# An antibody meets a YpoC protein, one side chain at a time

Our starting design is an antibody Fv set against a YpoC family protein from Metasolibacillus. Every structure and binding effect here comes from a computer model, not from measurement.

Target: MIAVNKQLISQQAVDEWYVNWNALREQIHAAHEARNGQAEPFMHQGIEHFLQFLMIASEVEGYDTQASYELLPLNGGERLAFIRANPAQYASYRQLDELYKETKKRCARLRLQI

Starting design: VH: QVQLVQSGAEVKKPGASVKVSCKASGYSFTGISLHWVRQAPGQGLEYMGWIFSVSGKTNYAQKFQGRVTMTRDTSISTVYMEVRRLRSDDTAVYYCATLYTSNPVWGQGTLVTVSS VL: DIVMTQSPSSLSASVGDRVTITCRASQNIEDFLHWYQHEPGKAPKLLIYAVKYLQGGVTSRFSGSGSGTDFTLTISTLQPEDFATYYCLQPLKSPFTFGGGTKVDIK

Numbering is sequential along each chain, not an antibody convention. Heavy-chain Ser33, His35, Trp50 and Phe52 gather around Glu61, in a target loop, along with light-chain Ser94 and Phe96. Heavy-chain Tyr100 rests on target Gln52. Light-chain Glu30 and Asp31 form salt bridges with target Arg84, while light-chain Tyr53 meets target Glu40 and His44.

Each step makes one change to the parent sequence, the best design so far, and is judged against it.

## Around the target's Glu61 and Gln52

Problem: Rate heavy-chain Ser33Asp: is it predicted to help, hurt, or be neutral?

Solution: It hurts badly. Serine hydrogen-bonds to target Glu61 and packs against it, whereas the variant yields no reliable binding arrangement. Aspartate probably sets one negative charge against another.

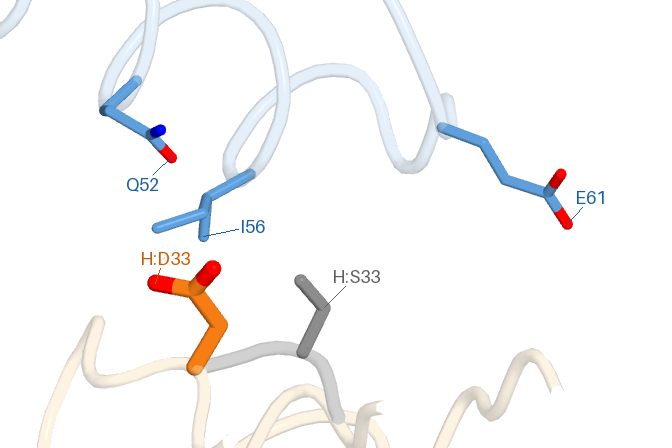
Heavy-chain Ser33Asp with target Gln52, Ile56 and Glu61; in close-ups the old side chain is gray, the new one orange and the target blue. These views use one predicted model apiece and draw its polar contacts as dashes; the text follows the consensus of the predictions, so the two can differ.

Problem: Up, down, or flat: predicted binding after heavy-chain Tyr100His?

Solution: Down. Histidine still leans on target Gln52, and heavy-chain Ser102 gains hydrogen bonds to target Glu48, but light-chain Ser94 loses its bond to the Glu61 backbone. The smaller ring may seat the antibody less well.

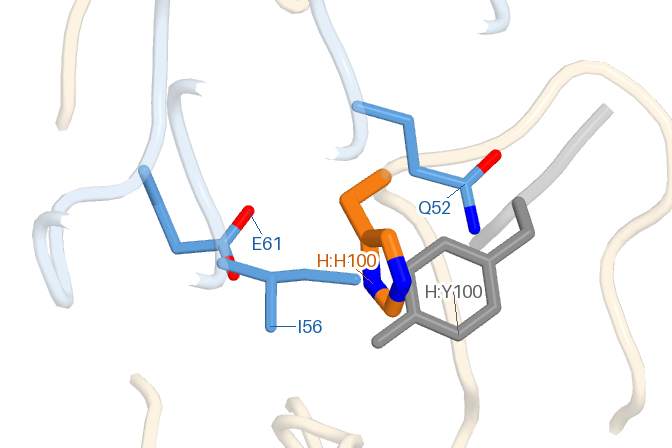
Heavy-chain Tyr100His with target Gln52, Ile56 and Glu61, the old binder overlaid on the new pose.

Problem: Would light-chain Phe96Val be expected to disrupt binding?

Solution: Yes, severely. Phenylalanine lies against target Glu61 and Gly62, and with valine the model cannot place the antibody convincingly. The broad ring likely supports the loop where valine cannot reach.

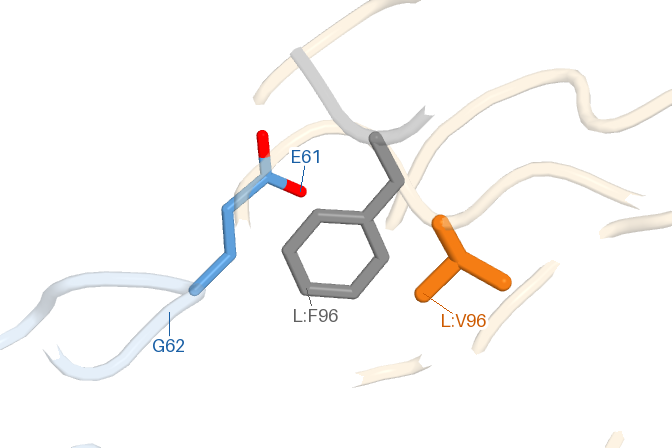
Light-chain Phe96Val with target Glu61 and Gly62.

Problem: Is the predicted effect of light-chain Pro91Phe on affinity positive, negative, or null?

Solution: Negative. Proline grazes target Gly62 and Tyr63, phenylalanine only Gly62. Heavy-chain His35 and Tyr100 gain contacts, but packing is lost at target Glu61, Val60 and Leu51. Proline may matter for shaping its own loop.

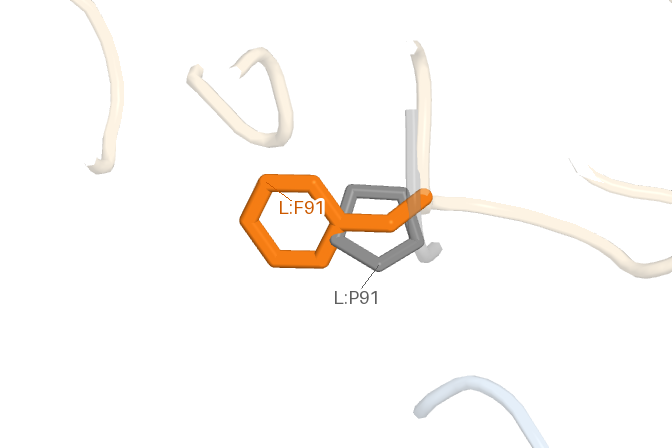
Light-chain Pro91Phe, with no target residue near enough to draw.

Problem: What is the expected affinity change for light-chain Ser94Leu?

Solution: A decrease. Serine hydrogen-bonds to the backbone of target Glu61. Leucine bonds there through its own backbone and adds packing, but the antibody shifts: heavy-chain Ser33 and His35 release Glu61 as contacts form at target Leu8, Gln12 and Glu16. The extra bulk seems to dislodge the loop.

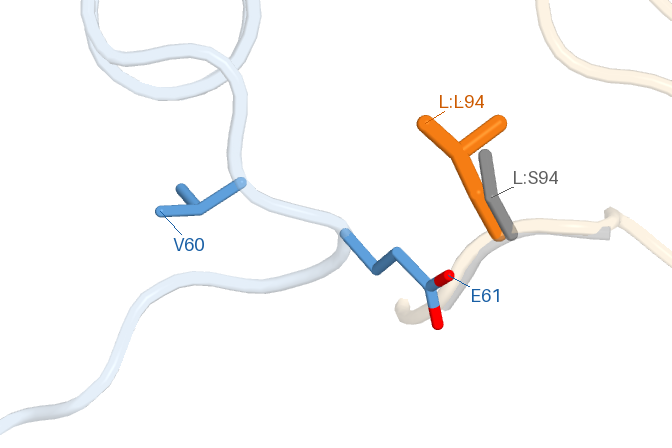
Light-chain Ser94Leu with target Val60 and Glu61, the old binder overlaid on the new pose.

Problem: In the model, does heavy-chain Tyr100Phe help, hurt, or do neither?

Solution: It hurts greatly. Tyrosine packs against target Gln52, and removing just its hydroxyl leaves no dependable pose. Since polar histidine costs less, ring polarity may matter, though the parent sequence shows no hydrogen bond from here to the target.

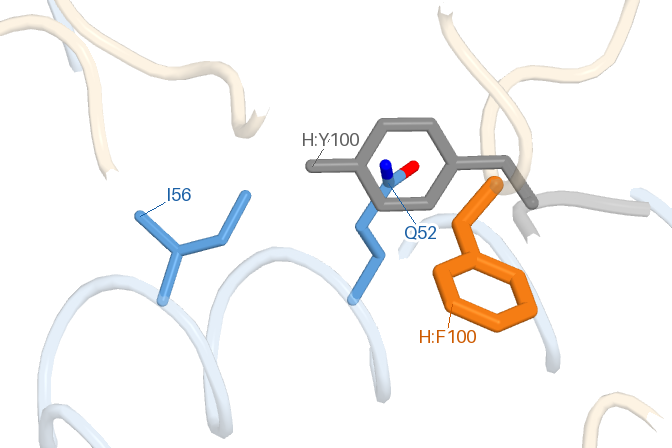
Heavy-chain Tyr100Phe with target Gln52 and Ile56.

## The rim and the light-chain CDR3

Problem: Up, down, or flat: computed binding after light-chain Tyr53Val?

Solution: Up, and the change enters the parent sequence. Tyrosine hydrogen-bonds to target Glu40 and packs against Glu40 and His44. Valine keeps only His44, which light-chain Ala50 stops touching. Fewer contacts hardly explain a gain, though an exposed hydrogen bond can be worth little when water competes.

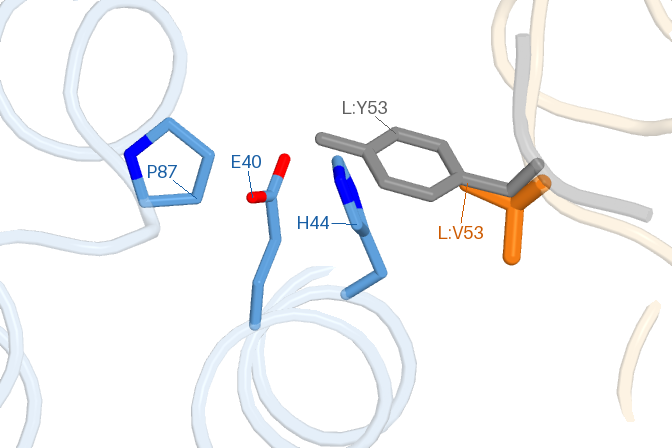
Light-chain Tyr53Val with target Glu40, His44 and Pro87.

Problem: Would heavy-chain Gly31Ile disrupt predicted binding?

Solution: Yes, it weakens it. Glycine brushes target Leu8 and Ile56, and isoleucine brushes only Ile56. The branched side chain wins no real packing and may restrict the backbone.

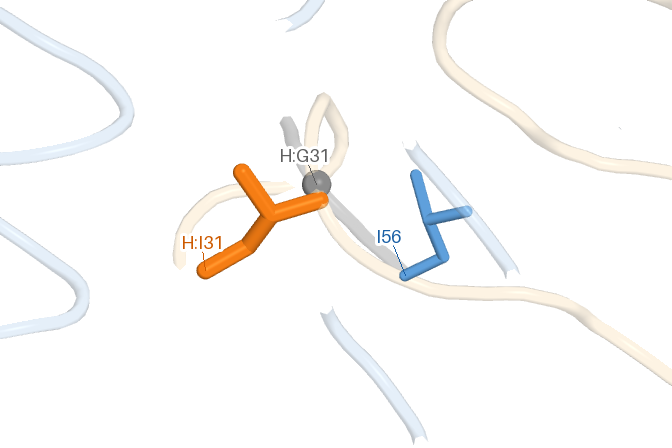
Heavy-chain Gly31Ile with target Ile56, the old binder overlaid on the new pose.

Problem: Is the modelled effect of light-chain Pro91Ala on affinity positive, negative, or null?

Solution: Strongly negative. Alanine skims target Gly62 and Tyr63 as proline does, but heavy-chain Trp50 slips off target Val60. With both larger and smaller replacements costly, proline's rigid backbone is the likely asset.

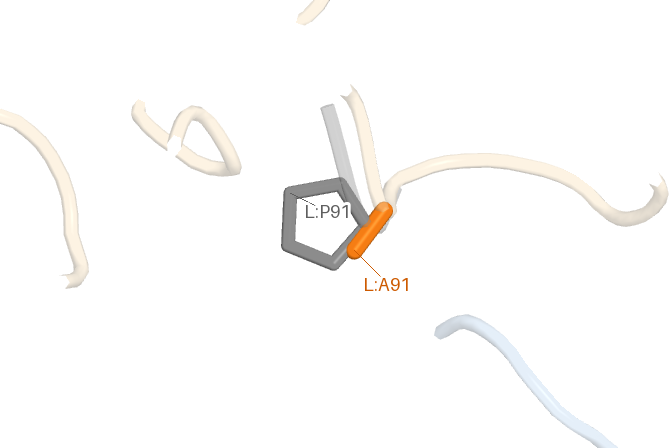
Light-chain Pro91Ala, with no target residue close enough to show.

Problem: What affinity change is expected for light-chain Leu92Gln?

Solution: An increase, so the parent sequence takes it up. Both residues form the same backbone hydrogen bond with target Tyr63, so contacts leave the gain unexplained. Perhaps a polar side chain suits the surroundings better.

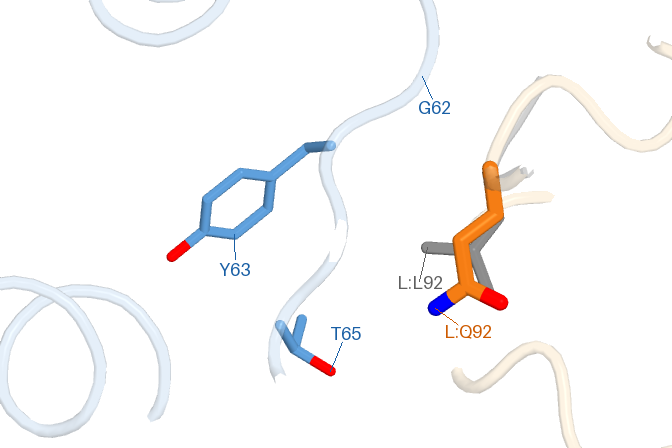
Light-chain Leu92Gln with target Gly62, Tyr63 and Thr65.

## The CDR1 loops

Problem: Rate heavy-chain Ser33Trp: helpful, harmful, or neutral for predicted binding?

Solution: Very harmful. Serine's hydrogen bond and packing with target Glu61 give way to a complex the model cannot settle on. Tryptophan probably fills space the glutamate needs.

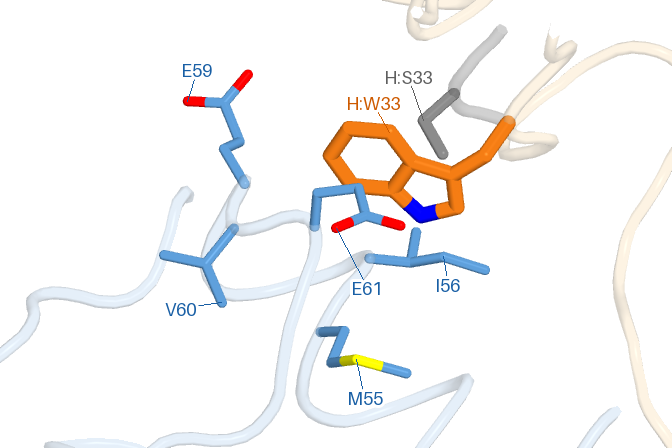
Heavy-chain Ser33Trp with target Met55, Ile56, Glu59, Val60 and Glu61.

Problem: Up, down, or flat: expected binding after light-chain Glu30Asp?

Solution: Flat, and the parent sequence keeps glutamate. Here glutamate packs against and hydrogen-bonds to target Thr65 and forms a salt bridge with Arg84. The shorter aspartate scarcely reaches either, suggesting these contacts contribute little.

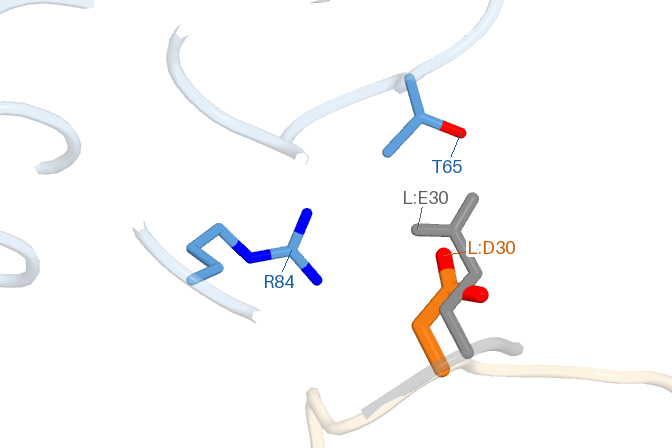
Light-chain Glu30Asp with target Thr65 and Arg84.

Problem: Would heavy-chain Gly31Asp disrupt binding in the model?

Solution: No, binding looks undisturbed, and glycine stays. Aspartate turns a faint touch on target Ile56 into packing. Heavy-chain Thr101 and Ser102 gain backbone hydrogen bonds to target Glu48, while heavy-chain Ser55 and Lys57 lose their bonds to Glu59. The trade appears even, so this position has room for some side chains.

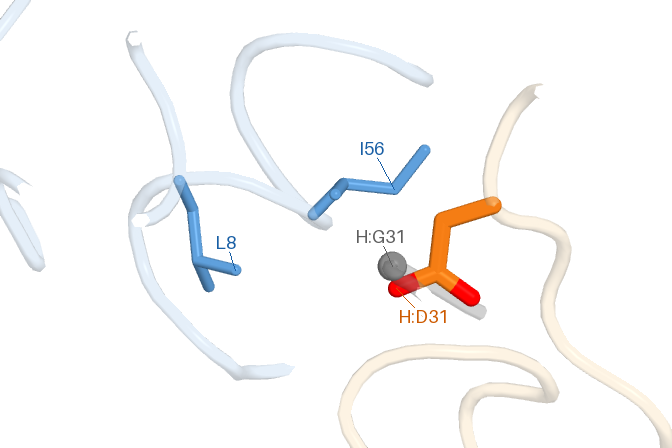
Heavy-chain Gly31Asp with target Leu8 and Ile56.

## The heavy chain along the target's Ile56 to Glu61

Problem: Is the predicted effect of heavy-chain Phe52Ile on affinity positive, negative, or null?

Solution: Positive, and it joins the parent sequence. Phenylalanine covers target Glu59, Val60 and Glu61; isoleucine covers Ile56, Glu59 and Val60. Heavy-chain Gly31 gains a backbone hydrogen bond to target Gln52, and heavy-chain Tyr100 and Thr101 engage Glu48, though some other contacts lapse. A compact aliphatic side chain plausibly nests better between Ile56 and Val60.

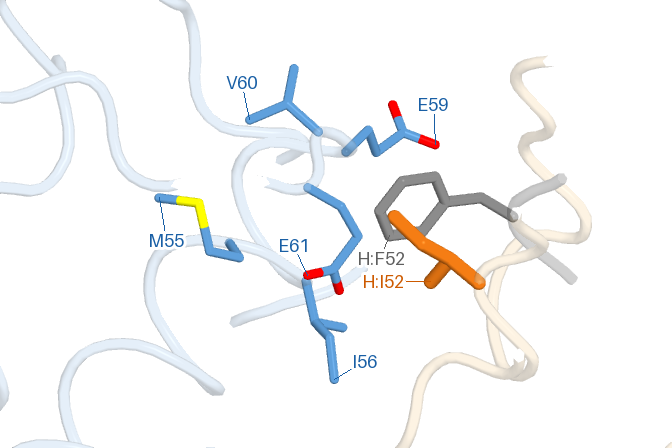
Heavy-chain Phe52Ile with target Met55, Ile56, Glu59, Val60 and Glu61.

Problem: What is the expected affinity change for heavy-chain Ser55His?

Solution: A decrease. Serine's hydrogen bond to target Glu59 becomes packing against Leu8 and Glu59. Light-chain Gln92 regains its backbone bond to target Tyr63, but apparently neither gain makes up for the lost hydroxyl.

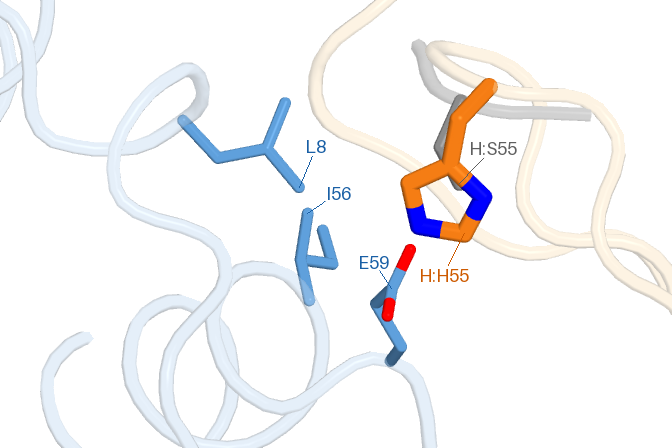
Heavy-chain Ser55His with target Leu8, Ile56 and Glu59.

Problem: Rate heavy-chain Ser33Ile: is it expected to help, hurt, or be neutral?

Solution: It hurts a lot. Isoleucine packs against target Ile56 instead of bonding to Glu61, and heavy-chain Ile52 loses target Val60. Together with aspartate and tryptophan, this suggests Glu61 needs a small, uncharged hydrogen-bond donor here.

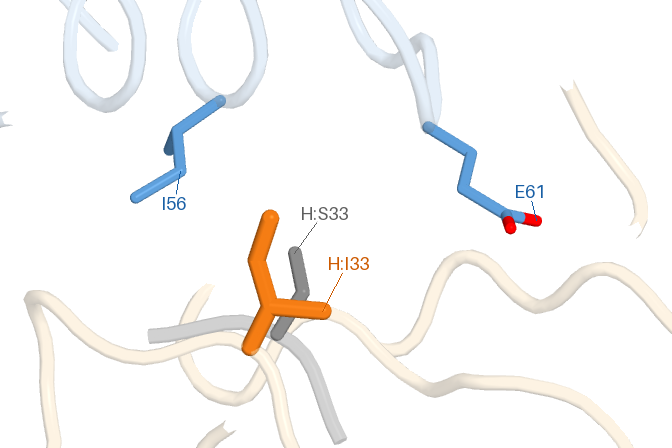
Heavy-chain Ser33Ile with target Ile56 and Glu61.

Problem: Up, down, or flat: predicted binding after heavy-chain Ile52His?

Solution: Down. Histidine touches target Leu8 and Glu59 and hydrogen-bonds to the Ile56 backbone, but gives up isoleucine's packing on Ile56 and Val60. The Gln52 and Glu48 contacts that arrived with isoleucine vanish as older ones return. This patch seems to prefer aliphatic packing to either ring.

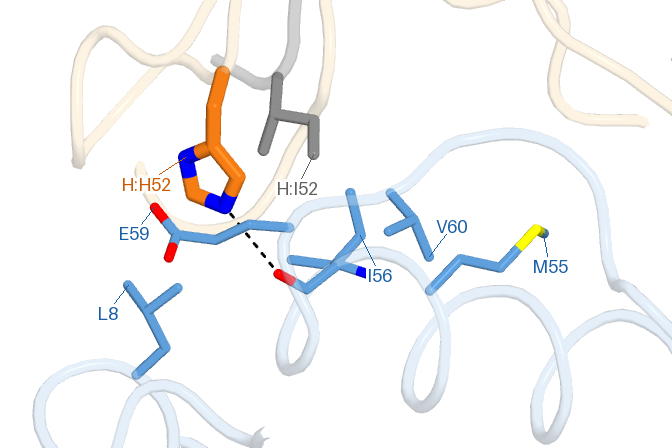
Heavy-chain Ile52His with target Leu8, Met55, Ile56, Glu59 and Val60.

## The interface as a whole

The best design combines light-chain Tyr53Val + Leu92Gln with heavy-chain Phe52Ile. It is predicted to bind far better than the starting design, with a confidently modelled interface.

Final design: VH: QVQLVQSGAEVKKPGASVKVSCKASGYSFTGISLHWVRQAPGQGLEYMGWIISVSGKTNYAQKFQGRVTMTRDTSISTVYMEVRRLRSDDTAVYYCATLYTSNPVWGQGTLVTVSS VL: DIVMTQSPSSLSASVGDRVTITCRASQNIEDFLHWYQHEPGKAPKLLIYAVKVLQGGVTSRFSGSGSGTDFTLTISTLQPEDFATYYCLQPQKSPFTFGGGTKVDIK

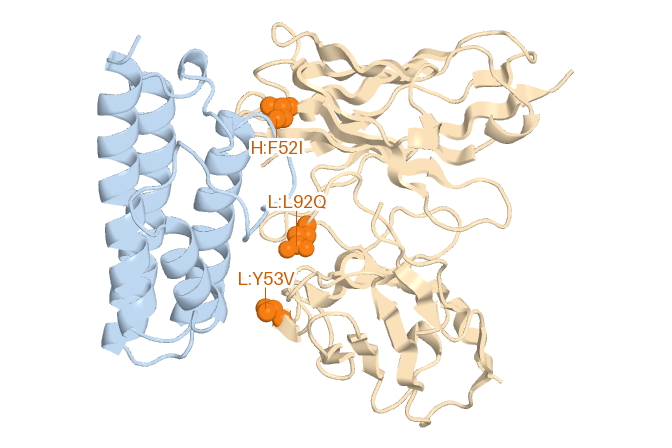
The final complex, with the target pale blue, the binder pale orange and side chains that differ from the start as orange spheres.

The predictions favor a close fit around the target's Glu61 loop: small hydroxyl side chains at heavy-chain 33 and 55 and light-chain 94, an aromatic ring at light-chain 96, and proline at light-chain 91. Heavy-chain His35 and Trp50 complete that pocket, though they go untested. Along the neighboring helix, the model prefers isoleucine at heavy-chain 52 against target Ile56 and Val60, and tyrosine at heavy-chain 100 against Glu48 and Gln52.

Farther out, it favors valine at light-chain 53 beside target His44 and glutamine at light-chain 92. Light-chain 30 accepts either acidic residue, and heavy-chain 31 tolerates aspartate better than isoleucine. The predictions argue against added bulk or negative charge beside Glu61, and against giving up the hydroxyl of heavy-chain Tyr100, the ring of light-chain Phe96 or the rigidity of light-chain Pro91.